The starting design is a 76-residue helical minibinder that rests its first and fourth helices against RelE, a bacterial addiction module toxin.

Target sequence: MKYEIITTNAFKKGLKTAKKRGKDLQKLTGIVETLAQDKQLSAKHKDHALTGNYANTRECHIEPDWLLIYERIEDQLVLILLNTGSHSDLF

Starting binder sequence: EMTEEEFEREMQSFRAVFLVLFSSEGAERFFERFARELFRDPRRAKELLREYVRDDDDFQFFADMLERLAEYLRSR

Computed backbone of the complex, before any changes:
């Protein structure tokens, strides 16, 4: 079952920044497609739940220092792309 | 200048980002029409993009990528 993708302004800014930095955006969109199809990411992406103020929020690695922050809302079948960028950009 | 391999990668990147941002709005069908027009007439393709992409910041982002692709096509 496919999830509907919703983006945020923070994600859009991070995406545009990644493009300006010469990042391969197909890596990001490939991960997004995998998540939207309710498929598990391979282990190299280190997909895991965040805690604290980021409850129900997940992080995965597009590259070692290029992160995707997202939330999947199962009862609404929605995948929210919350942010993307380097560790320094996000934290 | 941009090589053919770089052009293909940029087109794939454009498509991928576009479909993430507009996945729920008939975006695949629009992109196929847009891509055909881009090879025929980049100025018309930009007009189509403006009609579809309403947000000014989103439009400028795609228009910048489009201009690089159009430069390649004009040089060929």
């Amino acid at each position: 079952m496919k999830y509907e993708i919703i983006t945020t302004n923070a994600f859009k800014k991070g995406l545009k920044t990644a493009k300006k930095r010469g990042k391969d955006l197909q890596k990001l969109t490939g991960i997004v497609e995998t998540l939207a199809q309710d498929k598990q990411l391979s282990a190299k992406h280190k997909d895991h739940a965040l805690t604290g103020n980021y409850a129900n929020t997940r992080e995965c690695h597009i590259e070692p220092d290029w992160l995707l922050i997202y939330e999947r809302i199962e009862d609404q079948l929605v995948l929210i792309l919350l942010n993307t960028g380097s560790h320094s950009d996000l934290f | 200048e941009m090589t053919e391999e770089e052009f293909e990668r940029e087109m794939q990147s454009f498509r991928a980002v576009f479909l993430v941002l507009f996945s729920s709005e008939g975006a695949e069908r629009f992109f196929e029409r847009f891509a055909r027009e881009l090879f025929r007439d980049p100025r018309r393709a930009k007009e189509l993009l403006r009609e579809y992409v309403r947000d000014d910041d989103d439009f400028q982002f795609f228009a910048d990528m489009l201009e690089r692709l159009a430069e390649y096509l004009r040089s060929r």

Nothing here was measured: every structure and effect comes from a structure prediction model.

On binder helix 1, A16 and V20 lie against target T29, V17 against target L25, and L21 against target T7 and K12. Helix 4 faces a row of lysines, whose charged tips can pair with acids and whose long stems can support nonpolar packing. Each design edits the parent sequence, meaning the best binder so far.

The first design combines V20I, F61L and M65L, changing the valine on target T29, the phenylalanine across target K16 and K19, and the methionine on target K19. It comes out behind in the prediction. The model cannot place it reliably, so there are no new contacts to interpret.

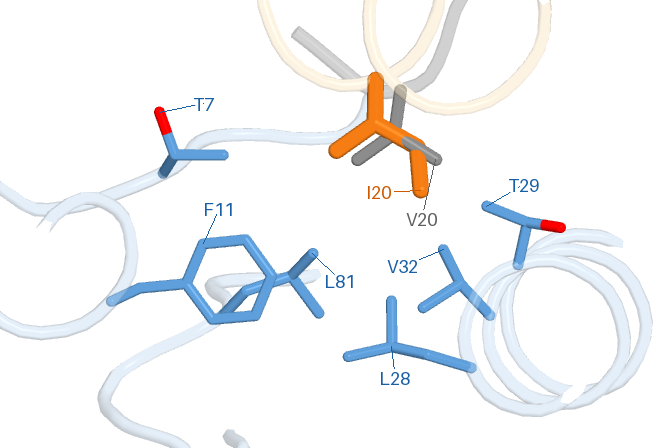
Binder edit V20I is shown near target F11, T29 and V32, with the old side chain gray, the new one orange and target residues blue. Dashes in these pictures mark polar contacts in a single prediction; some don't hold up in repeat predictions, and the text doesn't count them.

The next design makes only V20I and F61L, leaving M65 against target K19. Computed binding goes down, again without a dependable pose. M65L is therefore not needed for the loss.

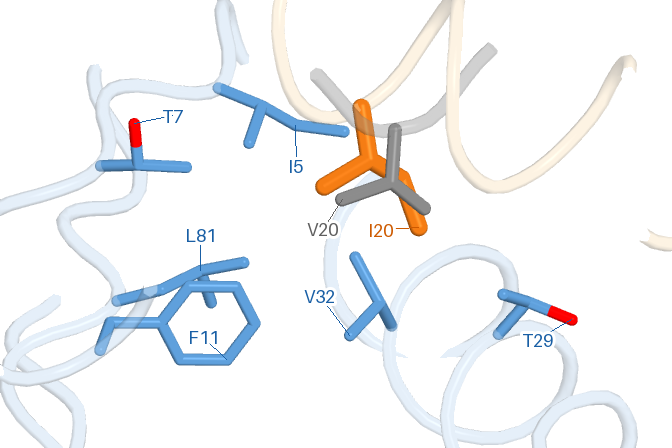
V20I is drawn with target I5, T29 and V32.

Q12E changes a hydrogen-bond partner of target Q26, while L21I reshapes the leucine on target T7 and K12. The prediction is essentially unchanged, and the parent sequence stays. E12 only grazes target Q26, I21 meets target L15, and binder S23 settles on target I5, so gains may offset losses.

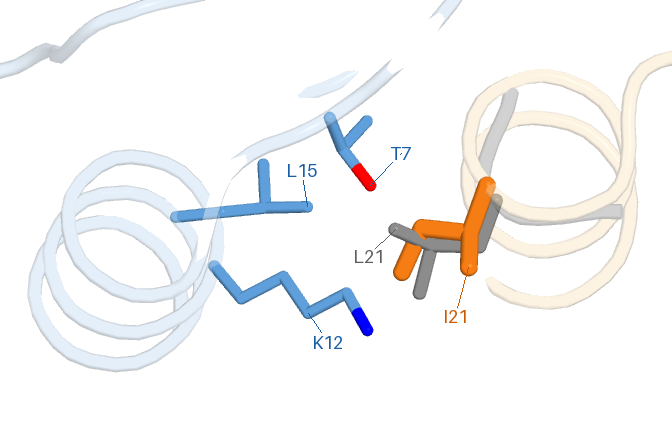
L21I appears beside target T7, K12 and L15.

E10Q neutralizes the acid paired with target K19, and S13Y enlarges a serine that skims target L25 and Q26. The predicted loss is large. No clear pose emerges; a missing salt bridge and crowding by tyrosine are both plausible causes.

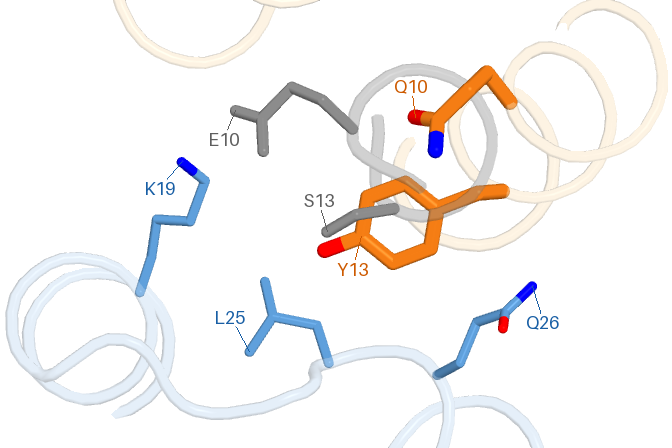
S13Y and E10Q are shown with target K19, L25 and Q26.

A16Y, L21F and F61R alter the contacts with target T29, with target T7 and K12, and with target K16 and K19, respectively. This design falls far behind in the prediction and has no trustworthy placement. The rings may be too bulky, and arginine may repel the lysines.

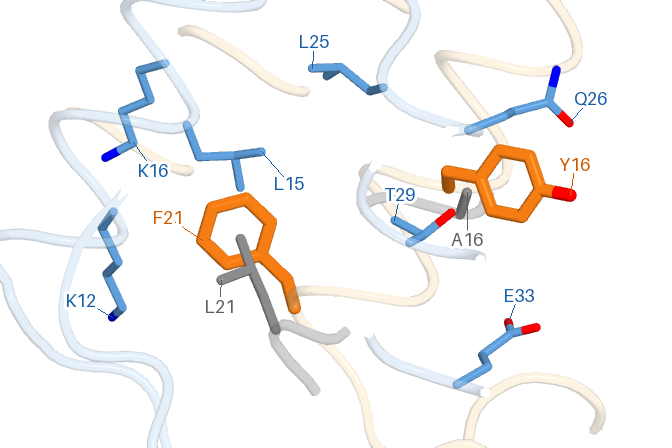
A16Y and L21F are overlaid on the parent's pose near target K12, L15 and T29.

A16Y and V17Y put tyrosines where small side chains meet target T29 and L25. Computed binding drops sharply. The pose is uncertain, but such large neighbors could hold helix 1 off the surface.

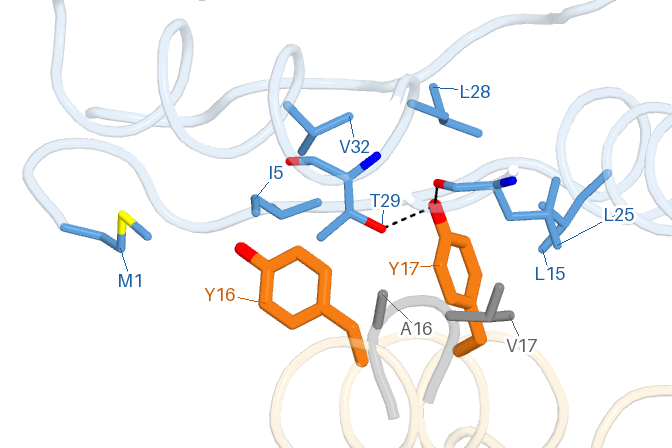
V17Y and A16Y appear with target L15, L25 and T29.

E10F and D58L replace the acids paired with target K19 and with target K12 and K16, while F61Y adds a hydroxyl to the ring over the lysines. Together they are expected to reduce affinity greatly. The model finds no firm arrangement, perhaps because both helices lose their salt bridges.

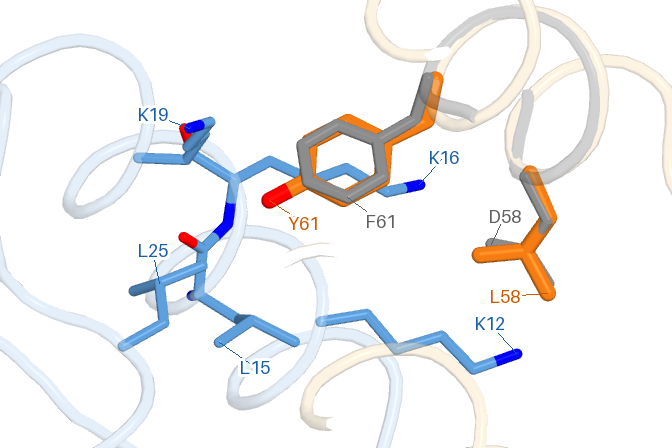
F61Y and D58L are overlaid on the parent's pose beside target K12, K16 and K19.

V17I extends the valine on target L25, and F61D trades the ring on target K16 and K19 for an acid. A large predicted loss follows, with the pose unresolved. Aspartate complements lysine in charge, but may offer too little surface for packing.

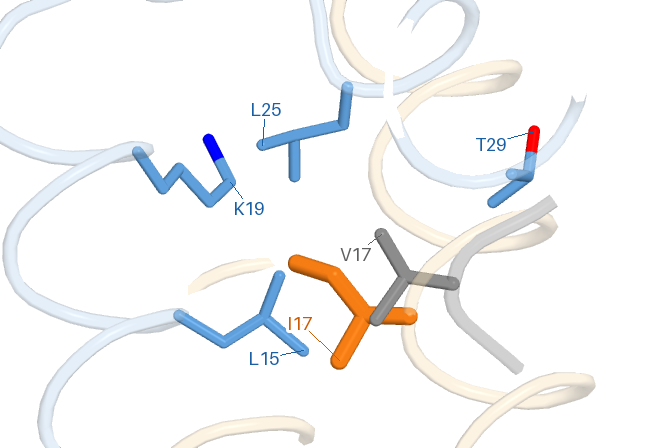
V17I is drawn near target L15, L25 and T29.

E10D shortens the acid that reaches target K19, here alongside V17I at target L25. Computed binding goes down. Both edits preserve chemical character, so reach or shape may matter, though no reliable pose confirms it.

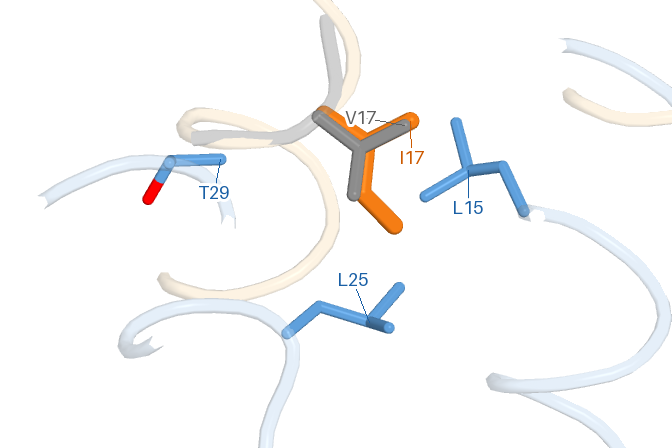
Target L15, L25 and T29 are shown around V17I.

E47D changes a helix 3 residue with no lasting target contact, and F61L replaces the ring on target K16 and K19. The pair comes out far behind in the prediction. With the binder's placement uncertain, contacts cannot explain why.

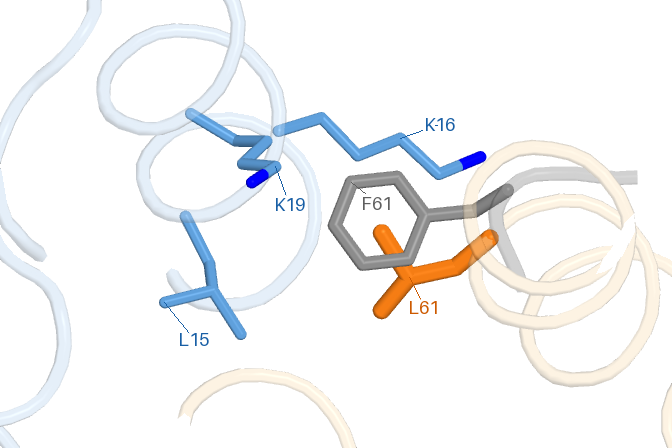
F61L appears beside target L15, K16 and K19.

Q12Y, S13L and A16Y enlarge the residues facing target Q26, L25 and T29. Predicted affinity falls steeply, and the pose is ill defined. Every design containing A16Y has fared this way, which suggests limited room, although that edit never appears alone.

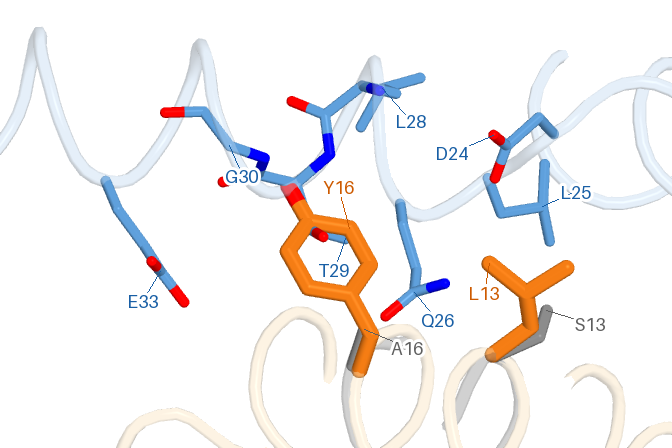
A16Y and S13L are overlaid on the parent's pose near target L25, Q26 and T29.

Q12E and F61L alter the hydrogen bond to target Q26 and the packing on target K16 and K19. The result is a large predicted loss with no convincing pose. Q12E was tolerated alongside L21I, so suspicion falls on F61L, at least in this parent sequence.

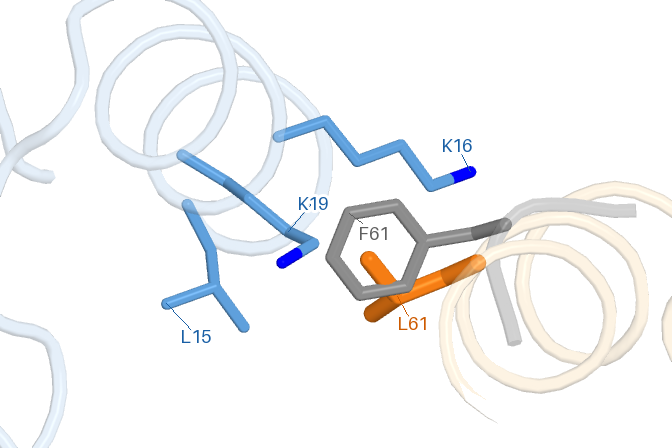
Target L15, K16 and K19 are drawn with F61L.

L21Y puts a ring where leucine meets target T7 and K12, while F61D removes the ring from target K16 and K19. Computed binding goes far down. The model settles on no arrangement; crowding at 21 or lost packing at 61 could be responsible.

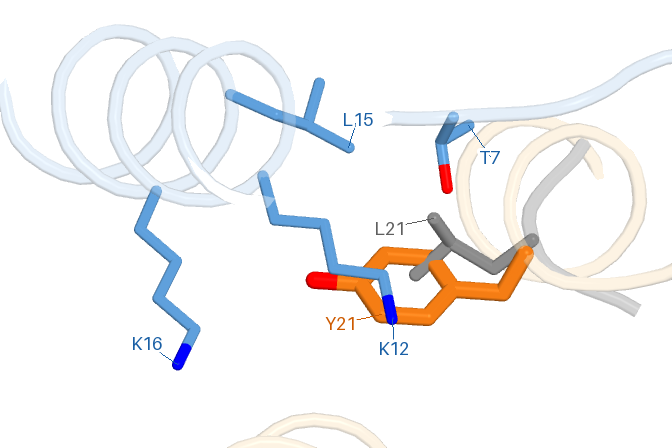
L21Y is shown near target T7, K12 and L15.

S13A and A16G trim the residues by target L25 and Q26 and on target T29, while L21I changes the leucine on target T7 and K12. The design comes out ahead in the prediction and becomes the parent sequence. A13 and G16 only brush those target neighbors, and I21 rests on target K12. Since L21I brought no gain with Q12E, the smaller residues may be helping helix 1 seat itself, but no edit is isolated.

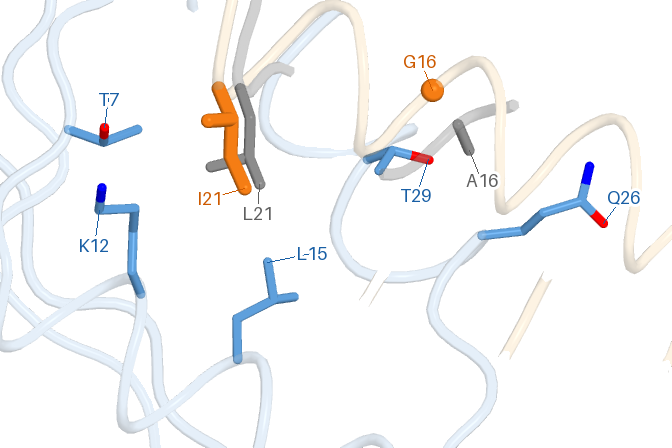
L21I and A16G appear with target T7, K12 and T29.

F61M and M65E replace the ring on target K16 and K19 and the methionine on target K19. They are expected to reduce affinity and are dropped. M61 lies on target K16 and has a backbone hydrogen bond with target K19, while E65 forms a salt bridge with that same K19. However, binder E10 loses its bridge to target K19, D58 its bridge to target K16, and V17 its packing on target L15. The new acid may simply compete for a lysine that already had a partner.

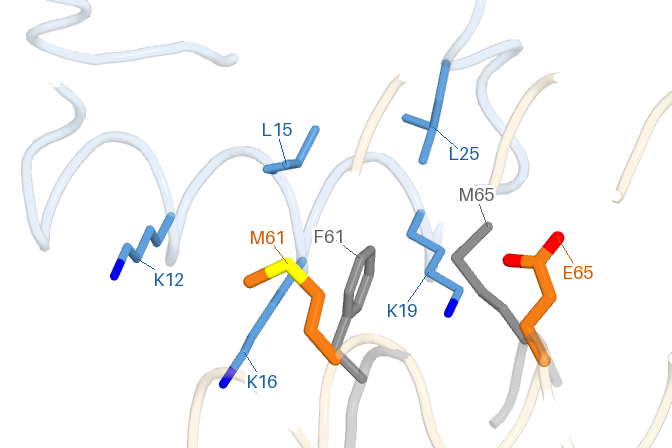
F61M and M65E are drawn with target L15, K16 and K19.

V20I enlarges the valine on target T29, and D64L replaces an acid with no steady target partner. Computed binding goes up, and both edits are carried forward. I20 spans target I5, T29 and V32, while L64 makes no consistent contact, so broader nonpolar packing at 20 is the likelier cause.

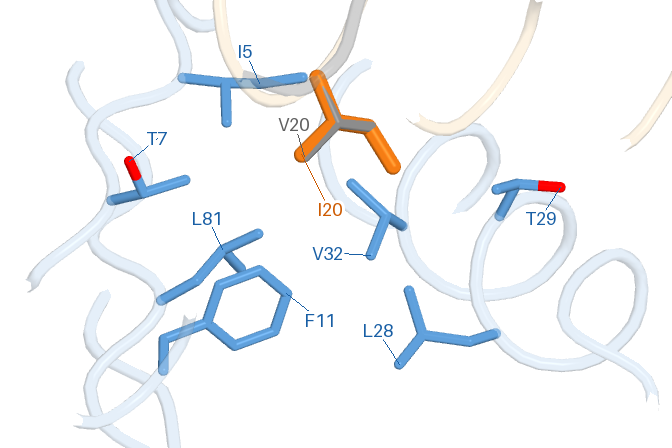
Target I5, T29 and V32 are shown around V20I.

E1D changes the binder's first residue, which has no regular target contact, and I20V shortens the isoleucine on target I5, T29 and V32. This is a predicted loss, so the parent sequence stands. V20 touches target F11, T29 and V32 but no longer I5, again suggesting that isoleucine's extra reach is useful.

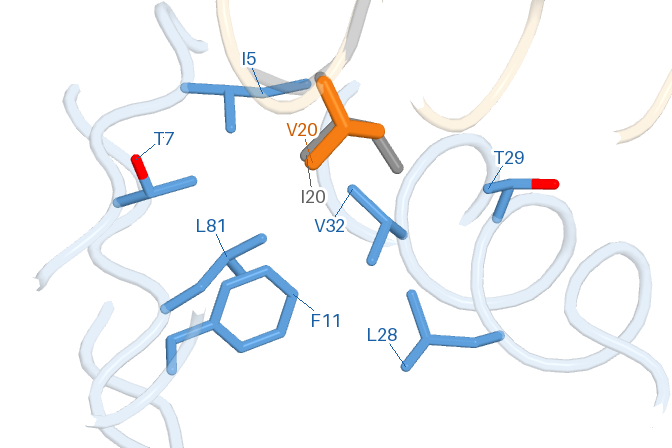
I20V appears with target I5, F11, T29 and V32.

K46R changes a helix 3 lysine without a stable target contact, and F61L replaces the ring on target K16 and K19. The pair is expected to enhance affinity, and both edits are kept. L61 lies against target L15 and K16, while R46 stays unengaged. Binder R9 gains packing and a salt bridge with target D24, plus a hydrogen bond to target Q26. Meanwhile V17 leaves target L15, S23 leaves target I5, and D58 loses its bridge to target K16. F61L featured only in losses from the starting design, so its effect may depend on how the rest of the binder sits.

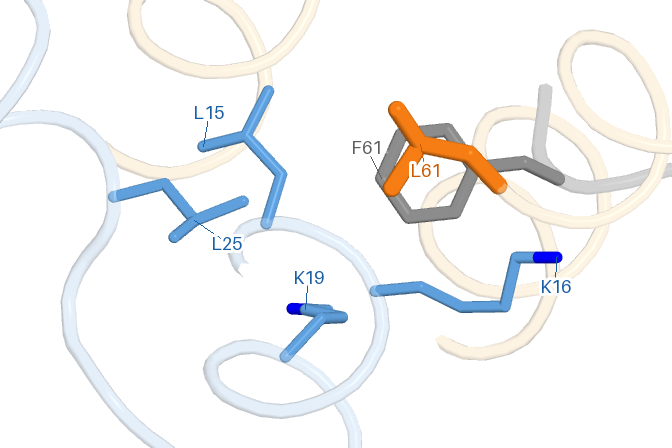
F61L is shown with target L15, K16, K19 and L25.

This design is the overall best, far ahead of the start in the prediction and with a confidently modelled interface. It carries S13A, A16G, V20I, L21I, K46R, F61L and D64L.

Final binder sequence: EMTEEEFEREMQAFRGVFLIIFSSEGAERFFERFARELFRDPRRARELLREYVRDDDDFQLFALMLERLAEYLRSR

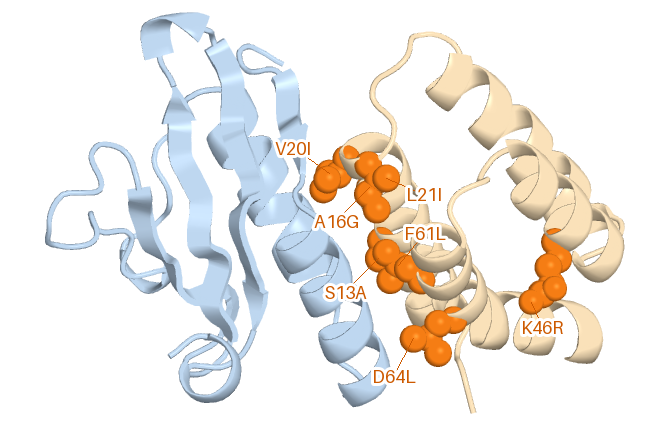
The whole final complex shows the target in pale blue and the binder in pale orange, with side chains that differ from the start as orange spheres.

Against this face of RelE, the predictions favor a compact, nonpolar middle on helix 1. That means alanine at 13 against target L25 and Q26, glycine at 16, valine at 17 on target L25, isoleucine at 20 across target I5, T29 and V32, and isoleucine at 21 on target K12. On helix 4, L61, L64 and M65 cover target L15 and L25 and lysines K16, K19 and K20.

Around that packing, the predictions favor complementary polar groups: binder R9 with target D24 and Q26, E10 with target K19, D58 with target K12, and D57 and Q60 with target K16. They disfavor designs that put aromatic rings at 13, 16, 17 or 21, remove the acids at 10 or 58, or place a charge at 61 or 65. These lessons all come from combined edits, and context matters: V20I and F61L together are a predicted loss in the starting design, yet both belong to the best one.